# Nanobody variants against translation initiation factor IF-1

Target, bacterial IF-1: MAKEAKIRVEGKVLKVNHDVYEVELPNKAIIMAHVSGQMRMNVIRILPGDTVVVEMSPYDLKRGRITYRK

Starting nanobody (VHH): QLQLVESGGGLVQAGGSLRLSCTASGFTGAMGWFRQGPGKEREFVASIIVILGITYYADSVKGRFTISRDNAKNTLYLQMNSLKSEDTAVYYCAADRIADLDLIRKPSGYSYWGKGTRVTVSS

The two are predicted to dock like this:
């Protein structure tokens, strides 16, 4: 699998609602993201104001997956 | 195969401006400009995450250079203002199918490269 057309980009968490995160990208777009299974296994807490890395598909620009908290 | 064709290089006096163009023949996730001066390694200049319009710049060109893209023409631009002699280099357009924040500023993040266009800044 591998390196299909994917976007990895930094974003700032604006709002946390249960397991859904509103993340602002550098272009000011706001996306809805969930944490990756790897981050859930590591019990990583993410709060508003945190900078995260989001993985997105170029075919779905409204959603993403948080893979890392900086 | 994705092909990249640069144009717009030339001779310009210090303080002047040039606009480079690069036309891509297909889908790109990331595009960027790199340059190689005499006796130096190829260095990052600017890049863009194509579909999102998110841009990145080397500190040495921030405020002077602007990367942009015309999606209708599949064309990447680099507007270079306030040119200095140290900007003299061969400028390469680069592209890749993915955009990765850890590689967006590095040549290793790009699988496709143009042949380059020469920019010479005279004093």
């Amino acid at each position: 699998m591998a390196k299909e057309a994917k976007i990895r980009v930094e974003g700032k968490v604006l709002k946390v609602n249960h397991d859904v995160y509103e993340v602002e990208l550098p272009n000011k777009a706001i996306i809805m993201a969930h944490v990756s299974g790897q981050m859930r296994m590591n019990v990583i807490r993410i709060l508003p104001g945190d900078t995260v890395v989001v993985e997105m598909s170029p075919y779905d620009l409204k959603r993403g997956r948080i893979t890392y908290r900086k | 195969q994705l092909q990249l064709v640069e144009s717009g290089g030339g001779l310009v006096q210090a303080g002047g401006s040039l606009r480079l163009s690069c036309t891509a023949s297909g889908f790109t996730g990331a595009m960027g400009w790199f340059r190689q001066g005499p006796g130096k390694e190829r260095e990052f200049v600017a890049s863009i995450i194509v579909i999102l319009g998110i841009t990145y710049y080397a500190d040495s060109v921030k405020g002077r250079f602007t990367i942009s893209r015309d999606n209708a023409k599949n064309t990447l631009y680099l507007q270079m203002n306030s040119l200095k002699s140290e900007d003299t280099a061969v400028y390469y357009c680069a592209a890749d199918r993915i955009a990765d924040l850890d590689l967006i500023r590095k040549p290793s993040g790009y699988s496709y490269w143009g042949k380059g266009t020469r920019v010479t800044v005279s004093s």

The site comprised target strand residues I7 to E10, L25, V53 and M56, and loop residues E4 to K6, P26, N27, P58, Y59 and L61. It offered exposed backbone at K6 and R8, a positive charge on R8, and nonpolar surface around I7, L25 and L61.

Nothing was measured in the lab: every structure and outcome was computed. Each candidate was built from the best design so far, called the reference, and compared with it. Edited positions belong to the binder, numbered sequentially rather than by an antibody scheme.

## Candidate 1

The edits were F to L at position 27 and A to V at position 99. F27 had touched target P58, while A99 had touched I7 and formed backbone hydrogen bonds with K6 and R8.

Judged against the reference, the variant's predicted hold was far looser. No reliable pose emerged, and neither edit could be singled out.

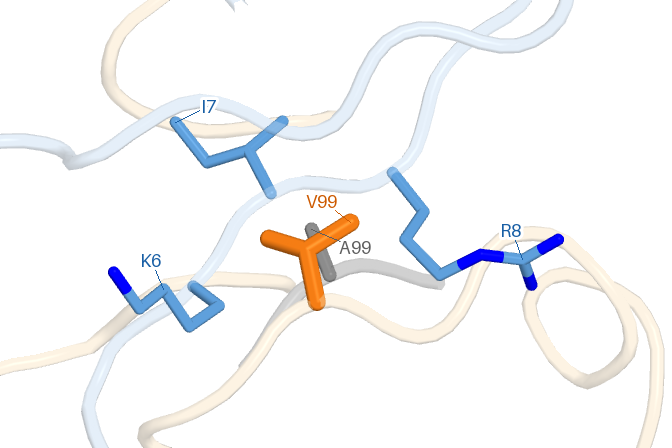
A to V at 99, overlaid on the reference pose, with the old side chain gray, the new one orange and target K6, I7 and R8 blue. Only one of the repeated predictions is pictured each time, with dashes for its possible hydrogen bonds; the text counts only contacts that most of the models share.

## Candidate 2

I to V at position 51 accompanied L to W at position 52. I51 had touched target L61; L52 had rested against I7 and L25, with a backbone hydrogen bond to N27.

The pair was predicted to strongly disfavor binding. The binder could not be placed confidently, perhaps because tryptophan was too bulky.

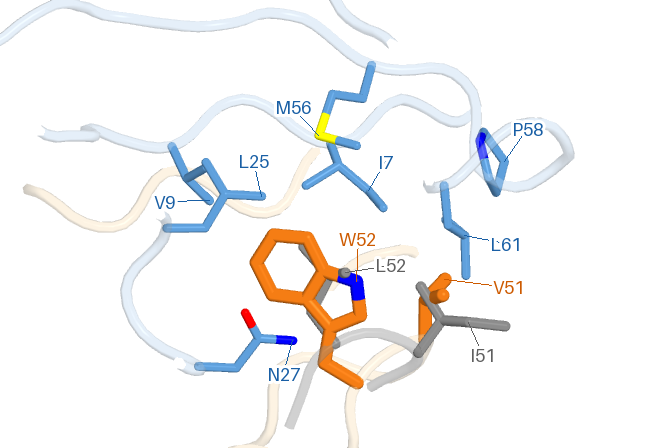
I to V at 51 and L to W at 52, near target I7, L25 and L61.

## Candidate 3

This candidate combined L to H at position 52 with A to M at position 99. Both old side chains had touched target I7.

The variant was expected to bind far more weakly than the reference. Its pose was uncertain; histidine's polarity or methionine's length could have been responsible.

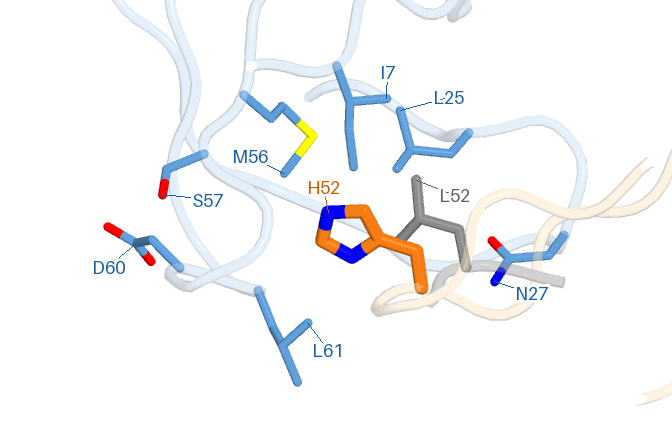
L to H at 52, near target I7, L25 and N27.

## Candidate 4

D to T at position 96 came with A to L at position 99. D96 had lacked a steady partner, whereas A99 had paired with the target backbone.

The variant was modelled as much the weaker binder, with no dependable pose. Leucine may have crowded the backbone pairing, though its effect was not isolated.

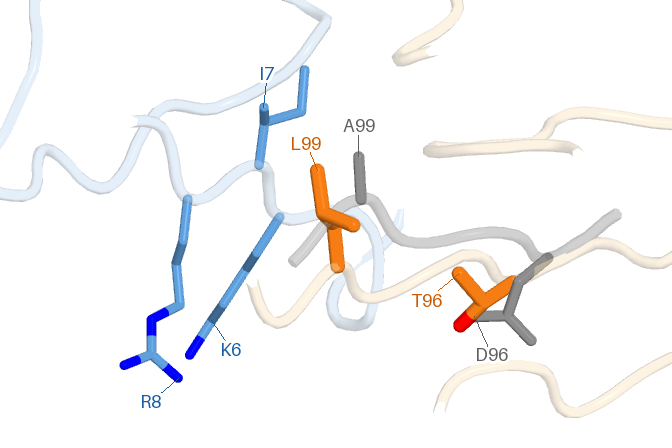
D to T at 96 and A to L at 99, with target K6, I7 and R8.

## Candidate 5

The single edit was I to R at position 49, where isoleucine had lain against target I7 and V9.

The computed interaction was far weaker than the reference's. No convincing complex formed, probably because a long, charged side chain suited these nonpolar strand residues poorly.

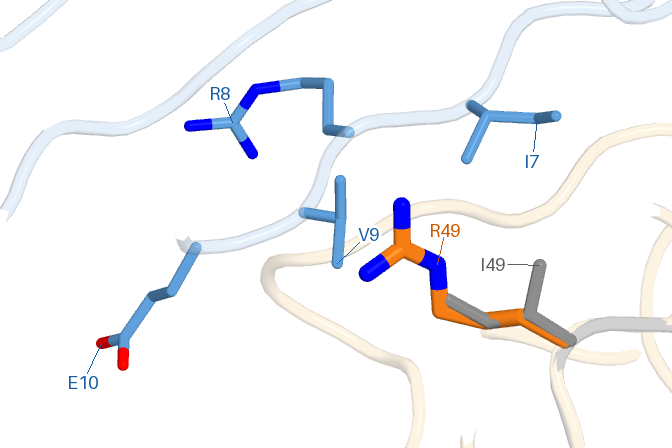
I to R at 49, overlaid on the reference pose beside target I7 to E10.

## Candidate 6

I to D at position 49 was paired with I to L at position 51. The isoleucines had covered target I7, V9 and L61.

The binder showed a large loss of predicted affinity and had no trustworthy pose. Charge at 49 was again a plausible cause, although the leucine may have contributed.

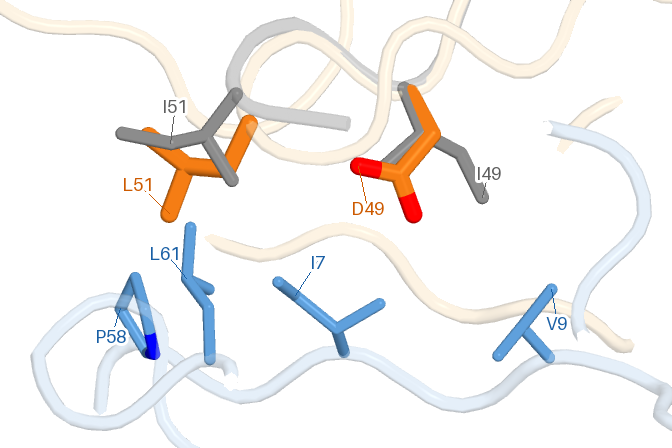
I to D at 49 and I to L at 51, overlaid on the reference pose near target I7, V9 and L61.

## Candidate 7

The edit was L to I at position 101. Leucine had bonded backbone to backbone with target R8 and touched R8, E10 and V53.

The variant's predicted hold was firmer, and it became the reference. I101 kept those contacts and added target V9. Elsewhere, binder I51 reached target P58, while I49 and A99 lost touch with target I7. Isoleucine branches close to the backbone and favors extended conformations, which may have suited pairing with a strand.

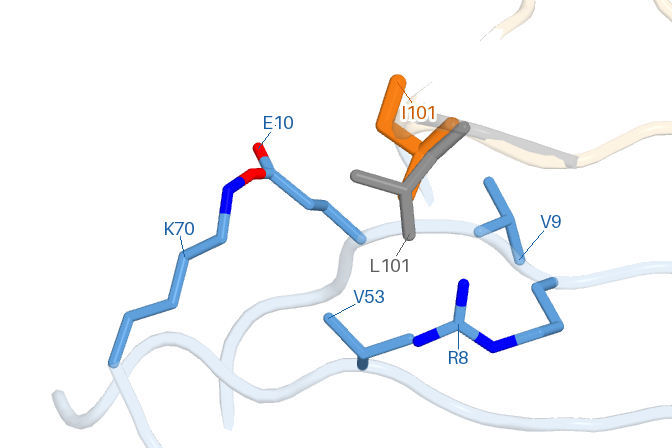
L to I at 101, near target R8, V9, E10 and V53.

## Candidate 8

A to F at position 99 replaced the small residue whose backbone had bonded to target K6 and R8.

The edit was computed to disfavor binding heavily. The pose was unresolved, suggesting too little room for a ring where the backbones met.

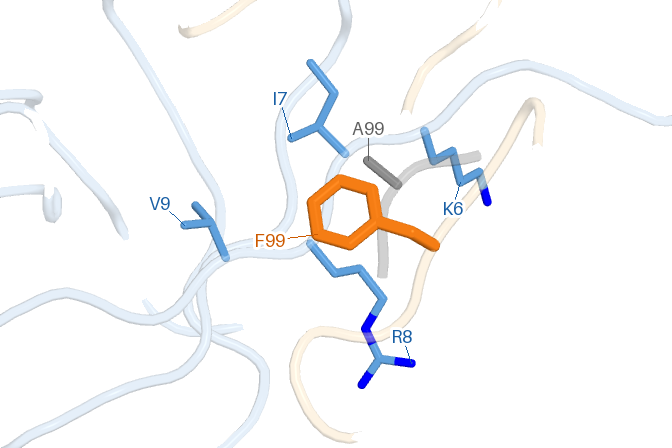
A to F at 99, beside target K6 to V9.

## Candidate 9

The edits were F to Y at position 27 and L to F at position 52. In the reference, F27 had touched target A5, and L52 had packed against I7, L25 and L61.

The variant was predicted to bind more weakly. Those contacts all survived, with Y27 adding target P58 and F52 adding M56, so the contacts did not explain the decline.

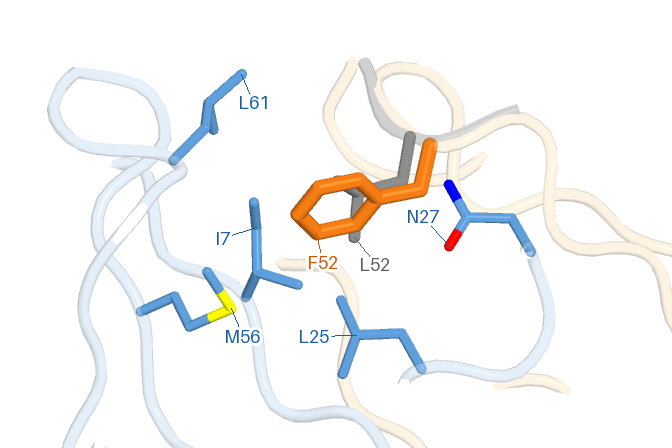
L to F at 52, near target I7, L25, M56 and L61.

## Candidate 10

L to V at position 52 shortened the side chain that had reached target I7, L25 and L61.

The variant was modelled as a far weaker binder. V52 kept the backbone hydrogen bond to target N27 but lost all its packing, apparently too short to reach the nonpolar patch.

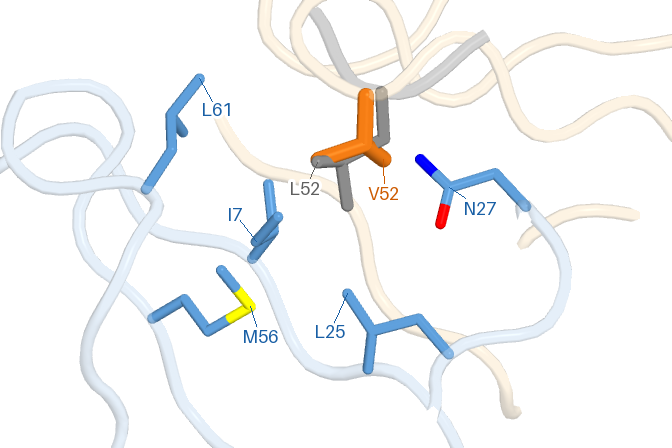
L to V at 52, near target I7, L25, N27 and L61.

## Candidate 11

I to K at position 51 came with R to K at position 97. I51 had touched target P58 and L61; R97 had only grazed A2, K3, A5 and K6.

The computed interaction was stronger than the reference's, and both edits were carried forward. K51 kept its predecessor's contacts, while K97 packed against target A5 and bonded backbone to backbone with K6. Binder T28 gained target P58 and Y59, I49 regained I7, and I101 lost V9. The extended backbone pairing may have helped, but neither edit was tested alone.

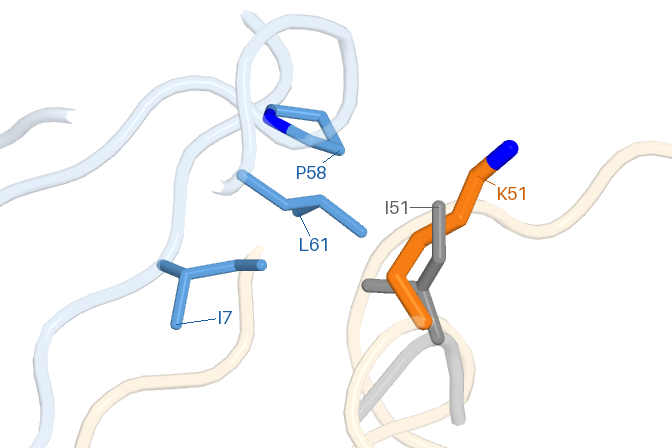
I to K at 51, near target I7, P58 and L61.

## Candidate 12

A to V at position 99 was tried by itself. Alanine had made backbone hydrogen bonds with target K6 and R8.

The binder showed a loss of predicted affinity. V99 kept those bonds and touched target I7, but binder I49 lost I7. Binder T28 left target P58 and Y59 as F27 met A5 and P58. The added bulk may have shifted the binder's seating.

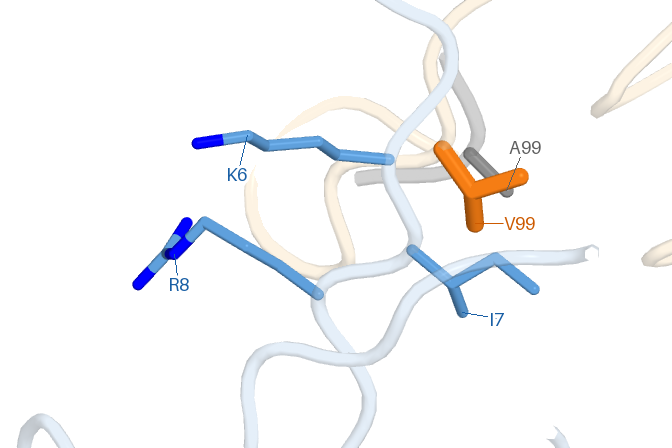
A to V at 99, beside target K6, I7 and R8.

## Candidate 13

L to V at position 52 was combined with D to E at position 96. L52 had packed against target I7, L25 and L61, and D96 had by now formed a salt bridge with K3.

The predicted hold was far looser than the reference's. Both the packing and the salt bridge vanished. Given candidate 10, valine alone could plausibly account for much of the drop.

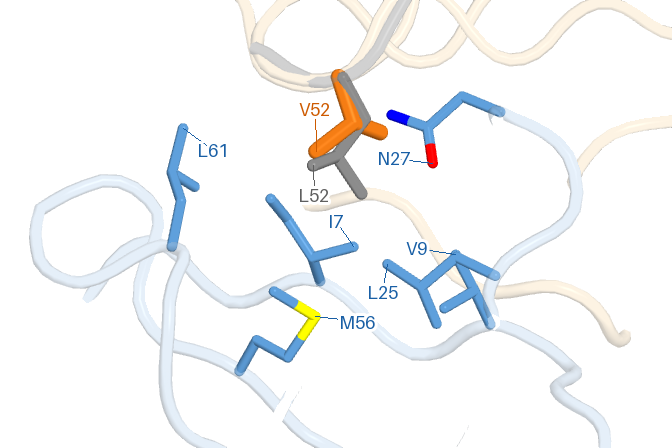
L to V at 52, near target I7, L25 and L61.

## Candidate 14

The edits were K to Q at position 51 and I to N at position 98. K51 had lain against target P58 and L61, and I98 against K3 and K6.

Together they were predicted to favor binding, and the variant became the reference. Q51 kept the same partners, and N98 hydrogen-bonded to the target K6 backbone. Binder F27 took over target P58 and Y59 from T28 and gained A5, while L52 lost I7. The new bond, or less positive charge facing a site with several basic residues, may have helped; the edits were not separated.

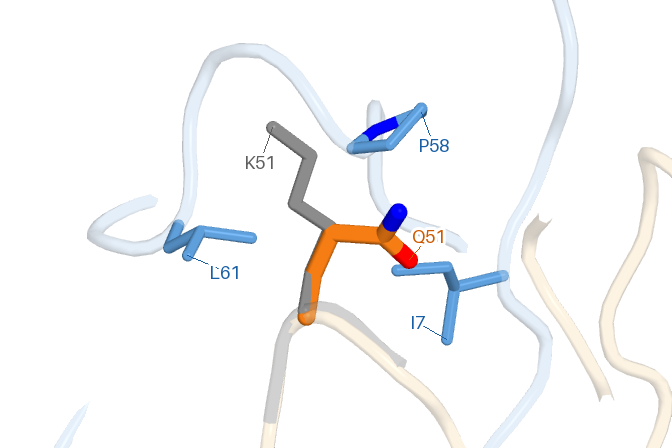
K to Q at 51, near target I7, P58 and L61.

## Candidate 15

L to E at position 52 changed a residue that had been resting on target L25, M56 and L61.

The variant was expected to bind far more weakly. It found no reliable placement, likely because burying a carboxylate among nonpolar side chains is costly.

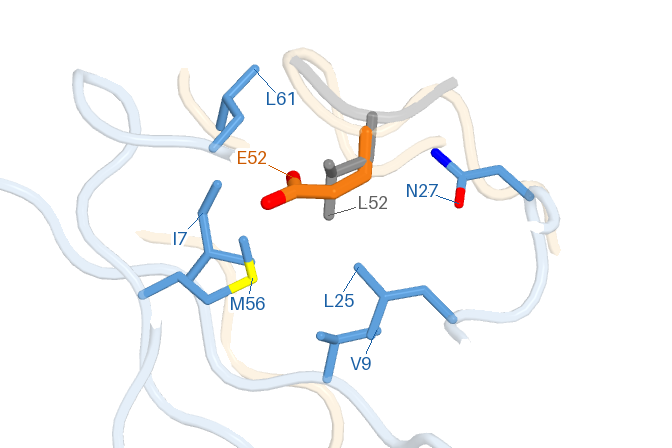
L to E at 52, overlaid on the reference pose near target L25, M56 and L61.

## Candidate 16

L to D at position 52 accompanied D to W at position 102. L52 had occupied the same nonpolar patch, and D102 had formed a salt bridge with target R8.

The variant was modelled as much the weaker binder, and its pose was uncertain. Charge in the patch, removal of the salt bridge, or both could explain this.

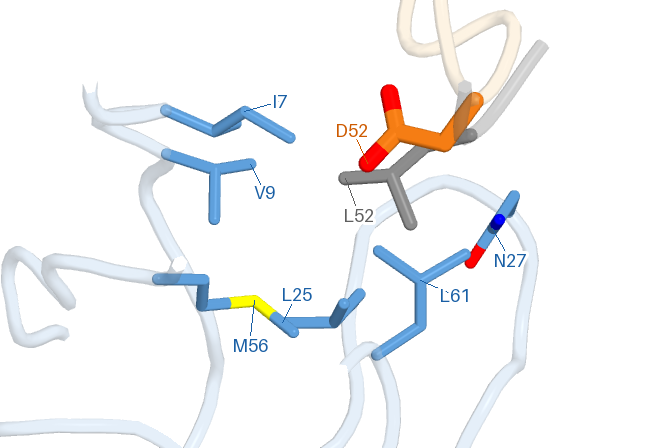
L to D at 52, near target L25, N27, M56 and L61.

## The best design

Candidate 14 ranked highest, with predicted binding far better than the start's. It carried Q51, K97, N98 and I101.

Final sequence: QLQLVESGGGLVQAGGSLRLSCTASGFTGAMGWFRQGPGKEREFVASIIVQLGITYYADSVKGRFTISRDNAKNTLYLQMNSLKSEDTAVYYCAADKNADIDLIRKPSGYSYWGKGTRVTVSS

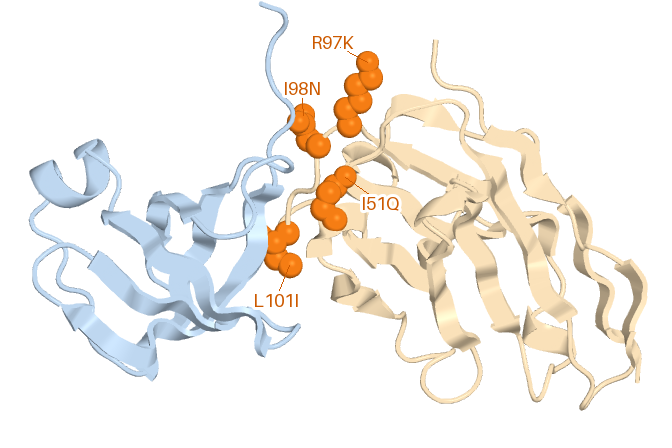
The final complex, with the target pale blue, the binder pale orange and side chains that differ from the start as orange spheres.

## What IF-1 wants from a binder

The predictions favored a binder loop paired with the target backbone at K6 and R8, with small alanine at 99 and isoleucine at 101. In the best design, N98 added a hydrogen bond, and acidic D100 and D102 formed salt bridges with target R8.

They also favored nonpolar cover beside that pairing: binder I49 on target I7 and V9, and L52 on L25, M56 and L61. Binder F27 covered target A5, P58 and Y59, and I54 covered P26 and N27. Position 51 accepted long polar side chains, although these arrived only alongside other edits.

The predictions argued against charge at 49 or 52, a shorter side chain at 52, and anything larger than alanine at 99. Rings at 52 also fared poorly, though they were never tested alone.